# Editing a nanobody against a Stutzerimonas BRO family protein

Our target is a BRO family protein from Stutzerimonas, possibly a single domain of it: MRLSVHHEHDGRLWFDGNEVARLLDYSDGALAIHQYCRVEGLSFGEGDHPEPRLDLENVYRLAFASRSAYAPRFSAWLTHRLLPQLCNPKSSCVHLFGRQLQILDWQDDWWIRMRDVVEAFDIGRTVR

Our starting binder is this nanobody: EVQLVESGGGLVQAGGSLRLSCVASGIGSSLYYMAWYRQPPGNERDWVATILLGVTKYADSVKGRFTVSRDNAKNTLYLQMNSLEPEDTATYYCWDEINKIWGQGTLVTVSS

Computed backbone of the complex, before any changes:
Amino acid sequence: MRLSVHHEHDGRLWFDGNEVARLLDYSDGALAIHQYCRVEGLSFGEGDHPEPRLDLENVYRLAFASRSAYAPRFSAWLTHRLLPQLCNPKSSCVHLFGRQLQILDWQDDWWIRMRDVVEAFDIGRTVR
Amino acid sequence: EVQLVESGGGLVQAGGSLRLSCVASGIGSSLYYMAWYRQPPGNERDWVATILLGVTKYADSVKGRFTVSRDNAKNTLYLQMNSLEPEDTATYYCWDEINKIWGQGTLVTVSS
Repeated sequence: MRLSVHHEHDGRLWFDGNEVARLLDYSDGALAIHQYCRVEGLSFGEGDHPEPRLDLENVYRLAFASRSAYAPRFSAWLTHRLLPQLCNPKSSCVHLFGRQLQILDWQDDWWIRMRDVVEAFDIGRTVR
Repeated sequence: EVQLVESGGGLVQAGGSLRLSCVASGIGSSLYYMAWYRQPPGNERDWVATILLGVTKYADSVKGRFTVSRDNAKNTLYLQMNSLEPEDTATYYCWDEINKIWGQGTLVTVSS
């Protein structure tokens, strides 16, 4: 599974809404985005079939509304691992195949390992 | 069951305008996440425009000429098409992204 994150010229992070919904085990991602997201945090990607893009608040809105057993892990990973890495100039970046993730060297007591990313999204769960 | 019915197609001269309508009906119908597609004769169905909670996006080929709007009281999605060109000739379909349903299509022919 993948989570695409984009840095836009406005300085905001934008997440692929379909990937977020899939990671949170929504059976109907379009419905979930419509029901839980704020219009102010919505945009579209580029191309012929542009994906909906979510700002960070909308990602949390989907996570908090999710009934998936993995939603608390996703929220904790996003809050404690990913966001500090993206906001800290000391962070290093590793591109996993199809994922734009950073390896954290934040605050000495936090690391993102590739295995931790897989465990946050894939352990014991198959979204298909 | 959700149903979508397009109307408003027809023959128009280049430079003219048309407004297409897509009326949604049935339990579960809504207009919050909708799209317009078109299928030119002998070609694949191409994306034209999308609306999600008031945020709109347009294909580059129609940007500035086409406008999506909706009237919730009438449960109707509109595609206002201005400055029509012969290349806009196609069957136009509305698409409900939530219910995964197509309308039957309405033919637009733009003559030179």

The site spans target residues D28 to P52. A30, L31, I33 and H34 are helical, while loops present hydrophobic V39, L42 and F44, then acidic E46 and D48. Numbering runs sequentially along each chain, with no antibody scheme.

All structures and outcomes here are predictions, and no experiment backs them. We build each variant on the best design so far, the template, and compare the two.

## 1. L53R/T56S

We begin in the binder's CDR2 with L53R/T56S, which is expected to help. L53 lies against target H34, V39 and L42; arginine keeps the H34 contact and hydrogen-bonds to the backbone of H34 and C37. Either residue at 56 only grazes target F44, so the new bonds are a plausible explanation, though neither edit is tested alone. Both enter the template.

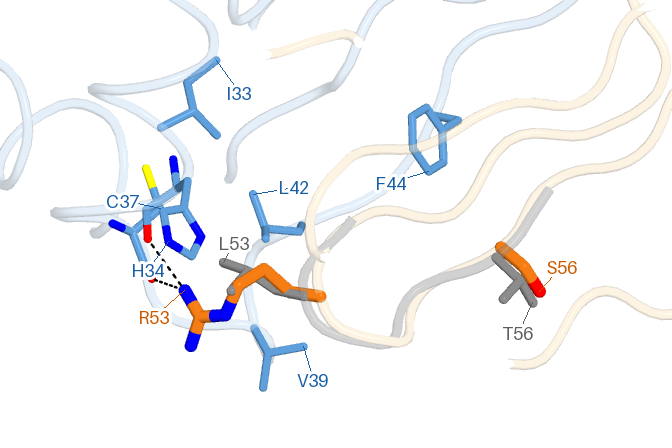
L53R/T56S near target H34, C37, V39 and F44, with old side chains gray, new ones orange and target residues blue. Here and below, any dashes link polar atoms that lie close in one sampled model; the description keeps to bonds found in a majority of the models.

## 2. Y32S

Y32S, in CDR1, makes binding more likely, by the model. Tyrosine rests against target H34; serine keeps that contact and adds a hydrogen bond, perhaps because its shorter reach places the hydroxyl better. We carry S32 forward.

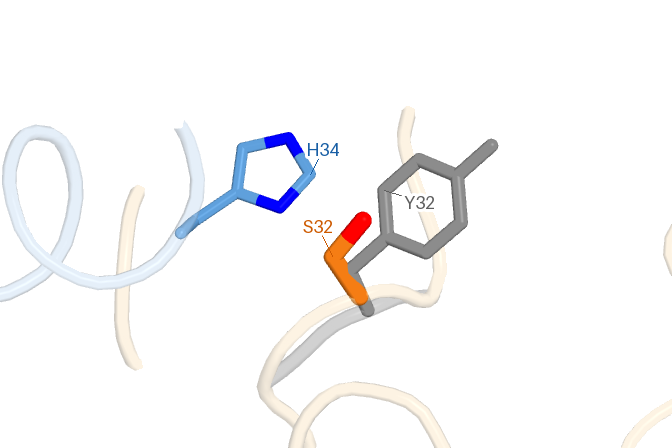
Y32S beside target H34.

## 3. S32E/Y33R

Staying in CDR1, S32E/Y33R is expected to hurt badly. The template's S32 bonds to target H34, and its Y33 meets target A30 and F44. The variant cannot be placed reliably, so we can only suspect that two charges suit this partly nonpolar surface poorly.

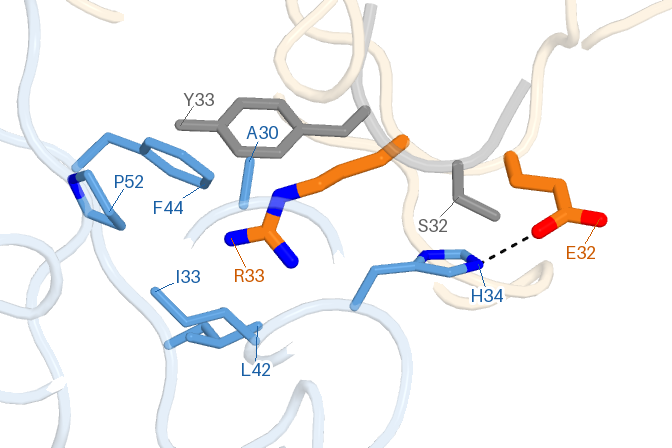
S32E/Y33R with target A30, H34 and F44.

## 4. L52P/E97R

With L52P/E97R, predicted binding becomes far less likely. L52, in CDR2, sits against target L42 and F44, whereas E97, in CDR3, only brushes target A30. No dependable complex emerges, and this pair alone cannot tell us which edit is responsible.

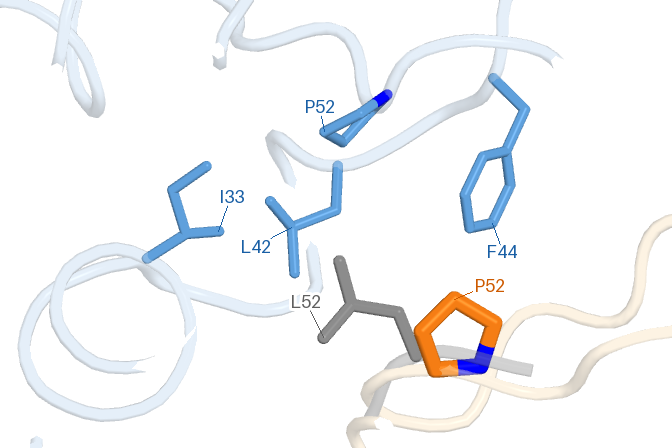
L52P laid onto the earlier design's pose, near target L42 and F44.

## 5. S30D/I98N

Next comes S30D/I98N, a large predicted setback. S30, in CDR1, hardly reaches target H34, but I98, in CDR3, covers the target helix at A30, L31 and H34. A polar amide may serve that patch poorly, although we have no trustworthy pose and the new aspartate could also matter.

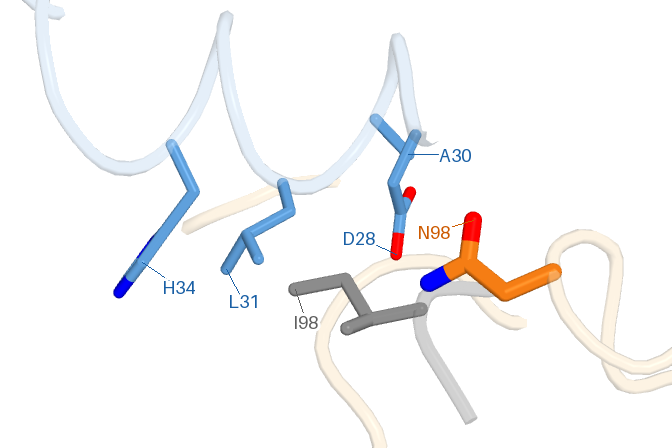
I98N with target D28, A30, L31 and H34.

## 6. L52R/S56N

L52R/S56N, both in CDR2, leaves the design much less likely to bind, by the model. Its placement is uncertain. Charge replaces the leucine facing target L42 and F44, which seems more disruptive than changing peripheral S56, but the edits are not separated.

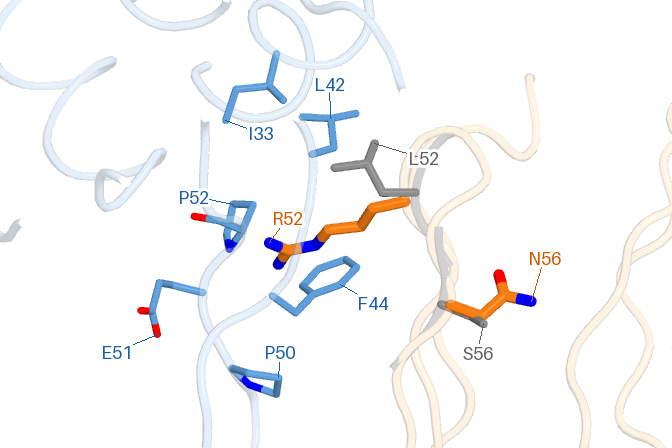
L52R/S56N overlaid on the earlier design's pose, near target L42, F44 and P52.

## 7. L52P

Now take L52P alone: it is expected to hurt severely. Again there is no reliable pose, so proline does this without E97R. It probably sacrifices leucine's packing against target L42 and F44, and may also distort the CDR2 backbone.

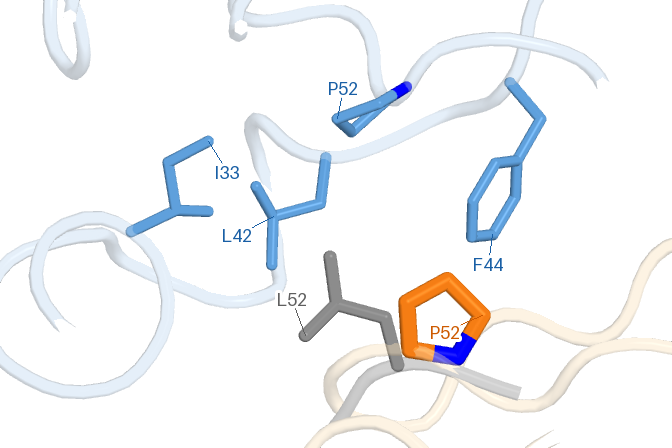
L52P set onto the earlier design's pose, with target I33, L42, F44 and P52.

## 8. K57L

K57L, in CDR2, sharply lowers the modelled chance of binding. Lysine lies along target F44 and forms a salt bridge with E46. Leucine removes the charge and adds a branched shape; without a credible structure, we cannot say which matters.

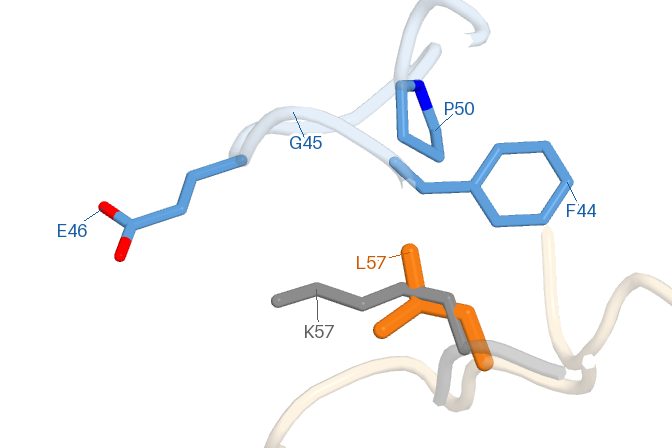
K57L near target F44 and E46.

## 9. G54T

G54T, also in CDR2, is expected to help. Glycine has no steady contact, and threonine just skims target V39. So slight a touch explains little; threonine may instead restrict the loop's flexibility. T54 joins the template.

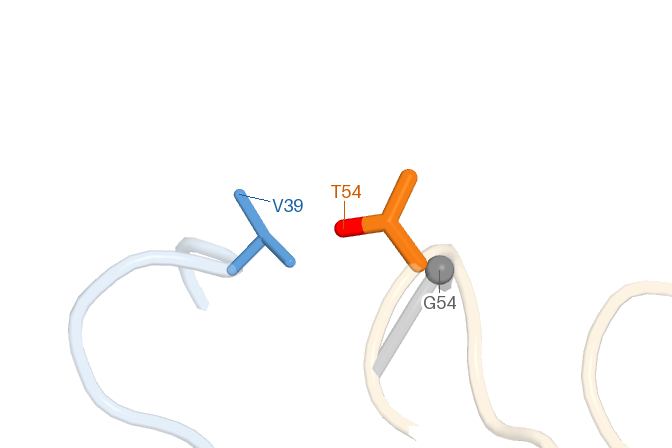
G54T beside target V39.

## 10. T50S/R53Y

The CDR2 pair T50S/R53Y is less likely to bind, by the model. Serine retains threonine's contact with target F44. Tyrosine hydrogen-bonds to target H34 and reaches L42, but lacks arginine's bond to the C37 backbone. Elsewhere, binder S32 loses its packing with target H34, and binder V55 with target L42. These losses may outweigh the gains.

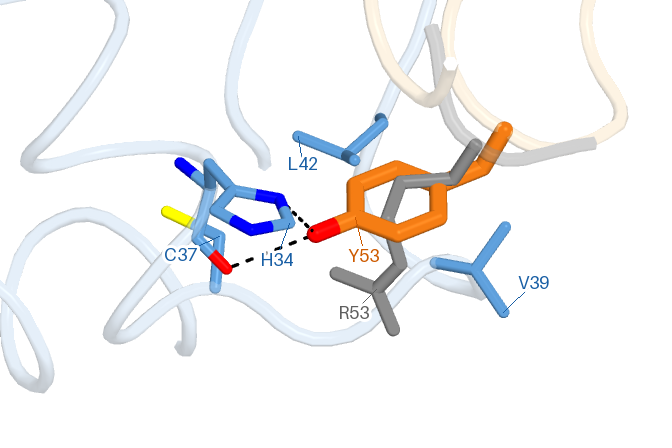
R53Y among target H34, C37, V39 and L42.

## 11. V55L

V55L leaves predicted binding about the same. The longer CDR2 side chain adds target V39 to L42 and F44, and binder W47 gains target H49. However, binder Y33 leaves target F44, and binder K57 loses its salt bridge. The changes may cancel, and the template keeps valine.

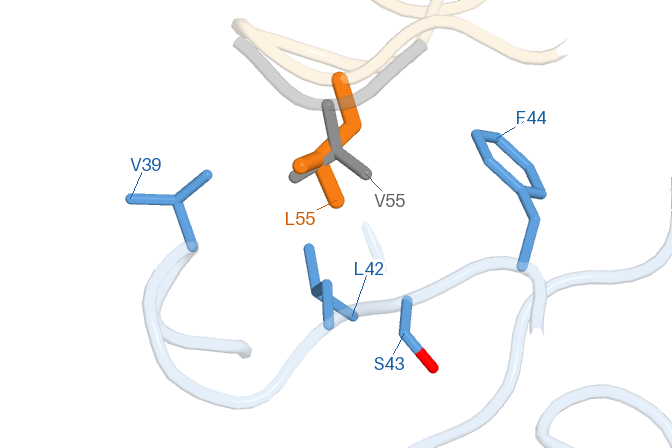
V55L with target V39, L42 and F44.

## 12. S32L/T50F

S32L/T50F is expected to hurt a great deal. Yet position 32 still meets target H34, phenylalanine adds target P50 to F44, and binder W47 gains a hydrogen bond to the target's D48 backbone. The contacts do not explain this result: more of them need not mean a better design.

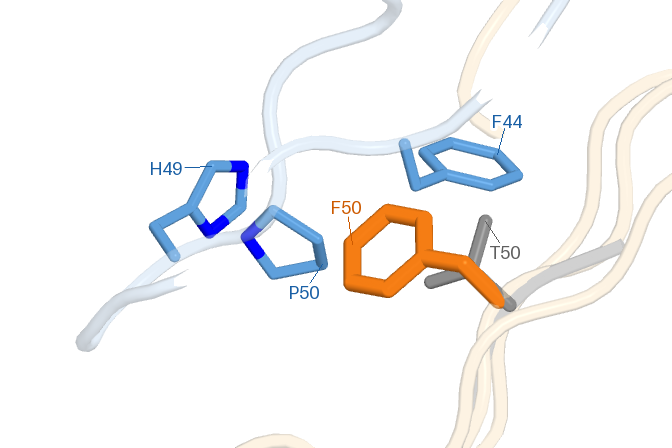
T50F near target F44, H49 and P50.

## 13. T54A/V55S

For T54A/V55S, the model makes binding far less likely. Alanine grazes target V39 as threonine does, but serine only skims L42 and F44, where valine packs. Binder Y33 also loses target F44. Thinner hydrophobic cover may be the cause, and new hydrogen bonds from binder Y37 and E97 to target H49 do not rescue it.

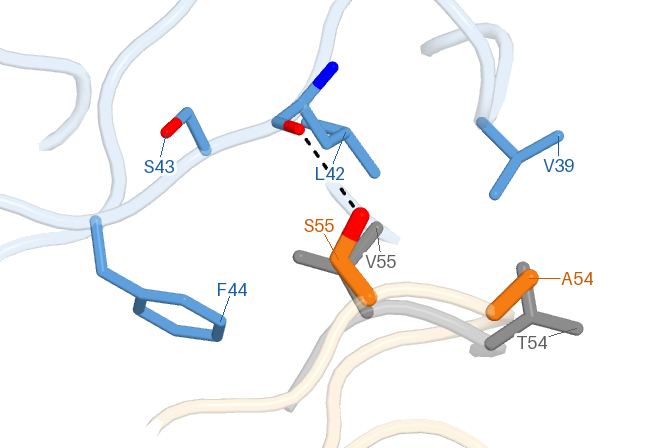
T54A/V55S with target V39, L42 and F44.

## 14. K57G/I98L

K57G/I98L is expected to help, and both edits enter the template. Glycine gives up the salt bridge to target E46 and most contact with F44. Leucine holds target L31 and H34 but releases A30. Binder Y33 trades target F44 for H34, binder R53 gains packing on H34, and binder W47 gains target H49.

We cannot credit either edit alone. But the salt bridge is evidently dispensable here, so K57L may have suffered from leucine's shape.

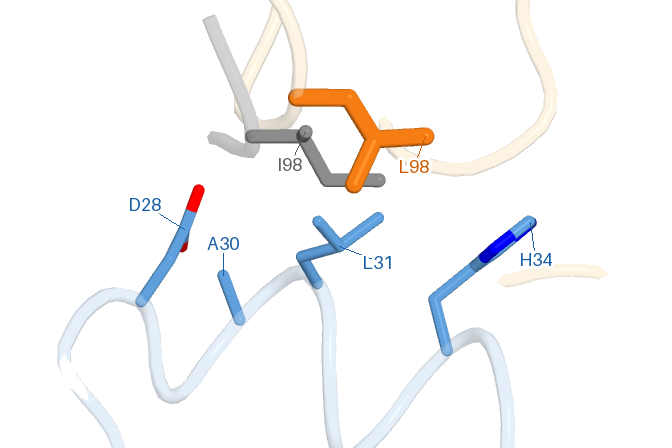
I98L with target A30, L31 and H34.

## 15. L52F/L98F

L52F/L98F is predicted to hurt. F52 exchanges target P52 for I33, and F98 adds target A30. Meanwhile binder Y33, V55 and E97 lose target H34, V39 and A30, respectively, suggesting that the rings displace their neighbours.

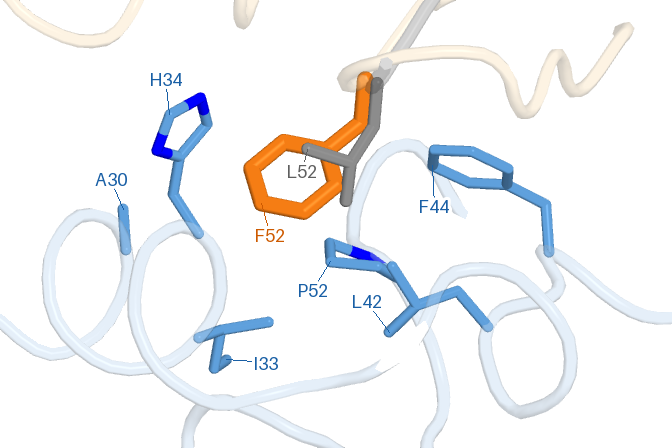
L52F among target I33, H34, L42 and F44.

## 16. A59N/E97L

A59N/E97L is much less likely to bind, by the model. In the template, A59 of CDR2 lightly touches target G47 and D48, while E97 now rests on target A30. The variant yields no convincing pose, leaving the cause unresolved.

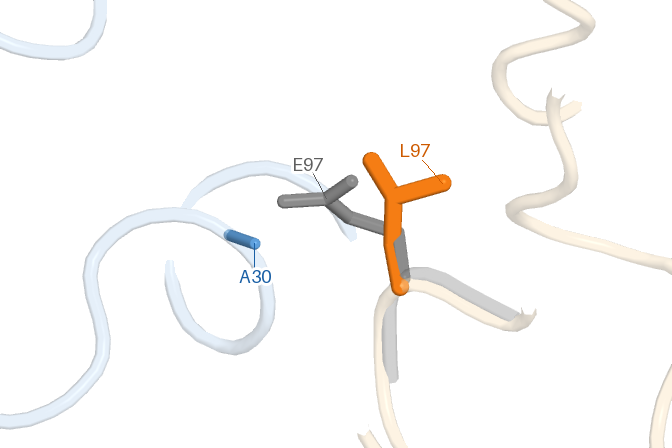
E97L placed on the earlier design's pose, beside target A30.

## 17. E97Y

E97Y is expected to make little difference. Tyrosine contacts target A30 as glutamate does, though binder V55 slips off target V39. Negative charge therefore seems unnecessary at 97. The template stays as it is.

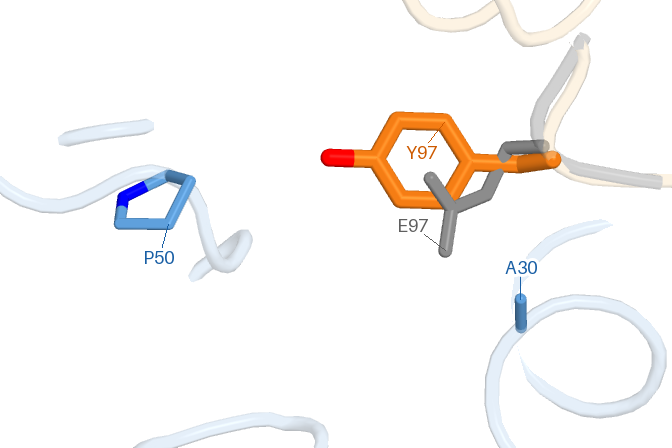
E97Y with target A30 and P50.

## What this target wants

Our best design is variant 14, carrying Y32S/L53R/G54T/T56S/K57G/I98L: EVQLVESGGGLVQAGGSLRLSCVASGIGSSLSYMAWYRQPPGNERDWVATILRTVSGYADSVKGRFTVSRDNAKNTLYLQMNSLEPEDTATYYCWDELNKIWGQGTLVTVSS

By the model, it is far more likely to bind than the starting nanobody, although confidence in its interface is only moderate.

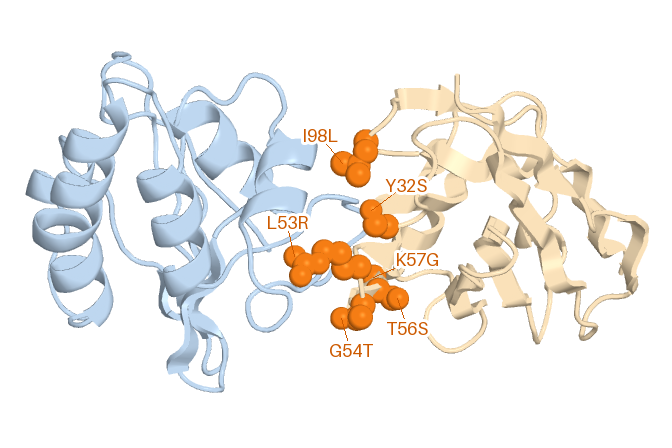
The final complex, with the target pale blue, the binder pale orange and side chains that differ from the start as orange spheres.

The predictions favor medium-sized aliphatic side chains on the hydrophobic patches: binder L52 and V55 over target L42 and F44, and binder L98 against target L31 and H34. Around H34 they favor hydrogen bonding, from a small serine at binder 32 and an arginine at 53 that also reaches the target's C37 backbone. They prefer threonine to glycine at 54, and accept glycine at 57 alongside L98.

Unchanged binder residues complete the interface. Y33 and E97 meet target A30, T50 meets target F44, framework W47 and D60 engage the target loop around D48, and K100 forms a salt bridge with target D28.

The predictions argue most directly against proline at binder 52 and leucine at 57. From paired edits, and so less certainly, they discourage charge at 32, 33 or 52, polar residues at 55 or 98, and phenylalanine at 50, 52 or 98.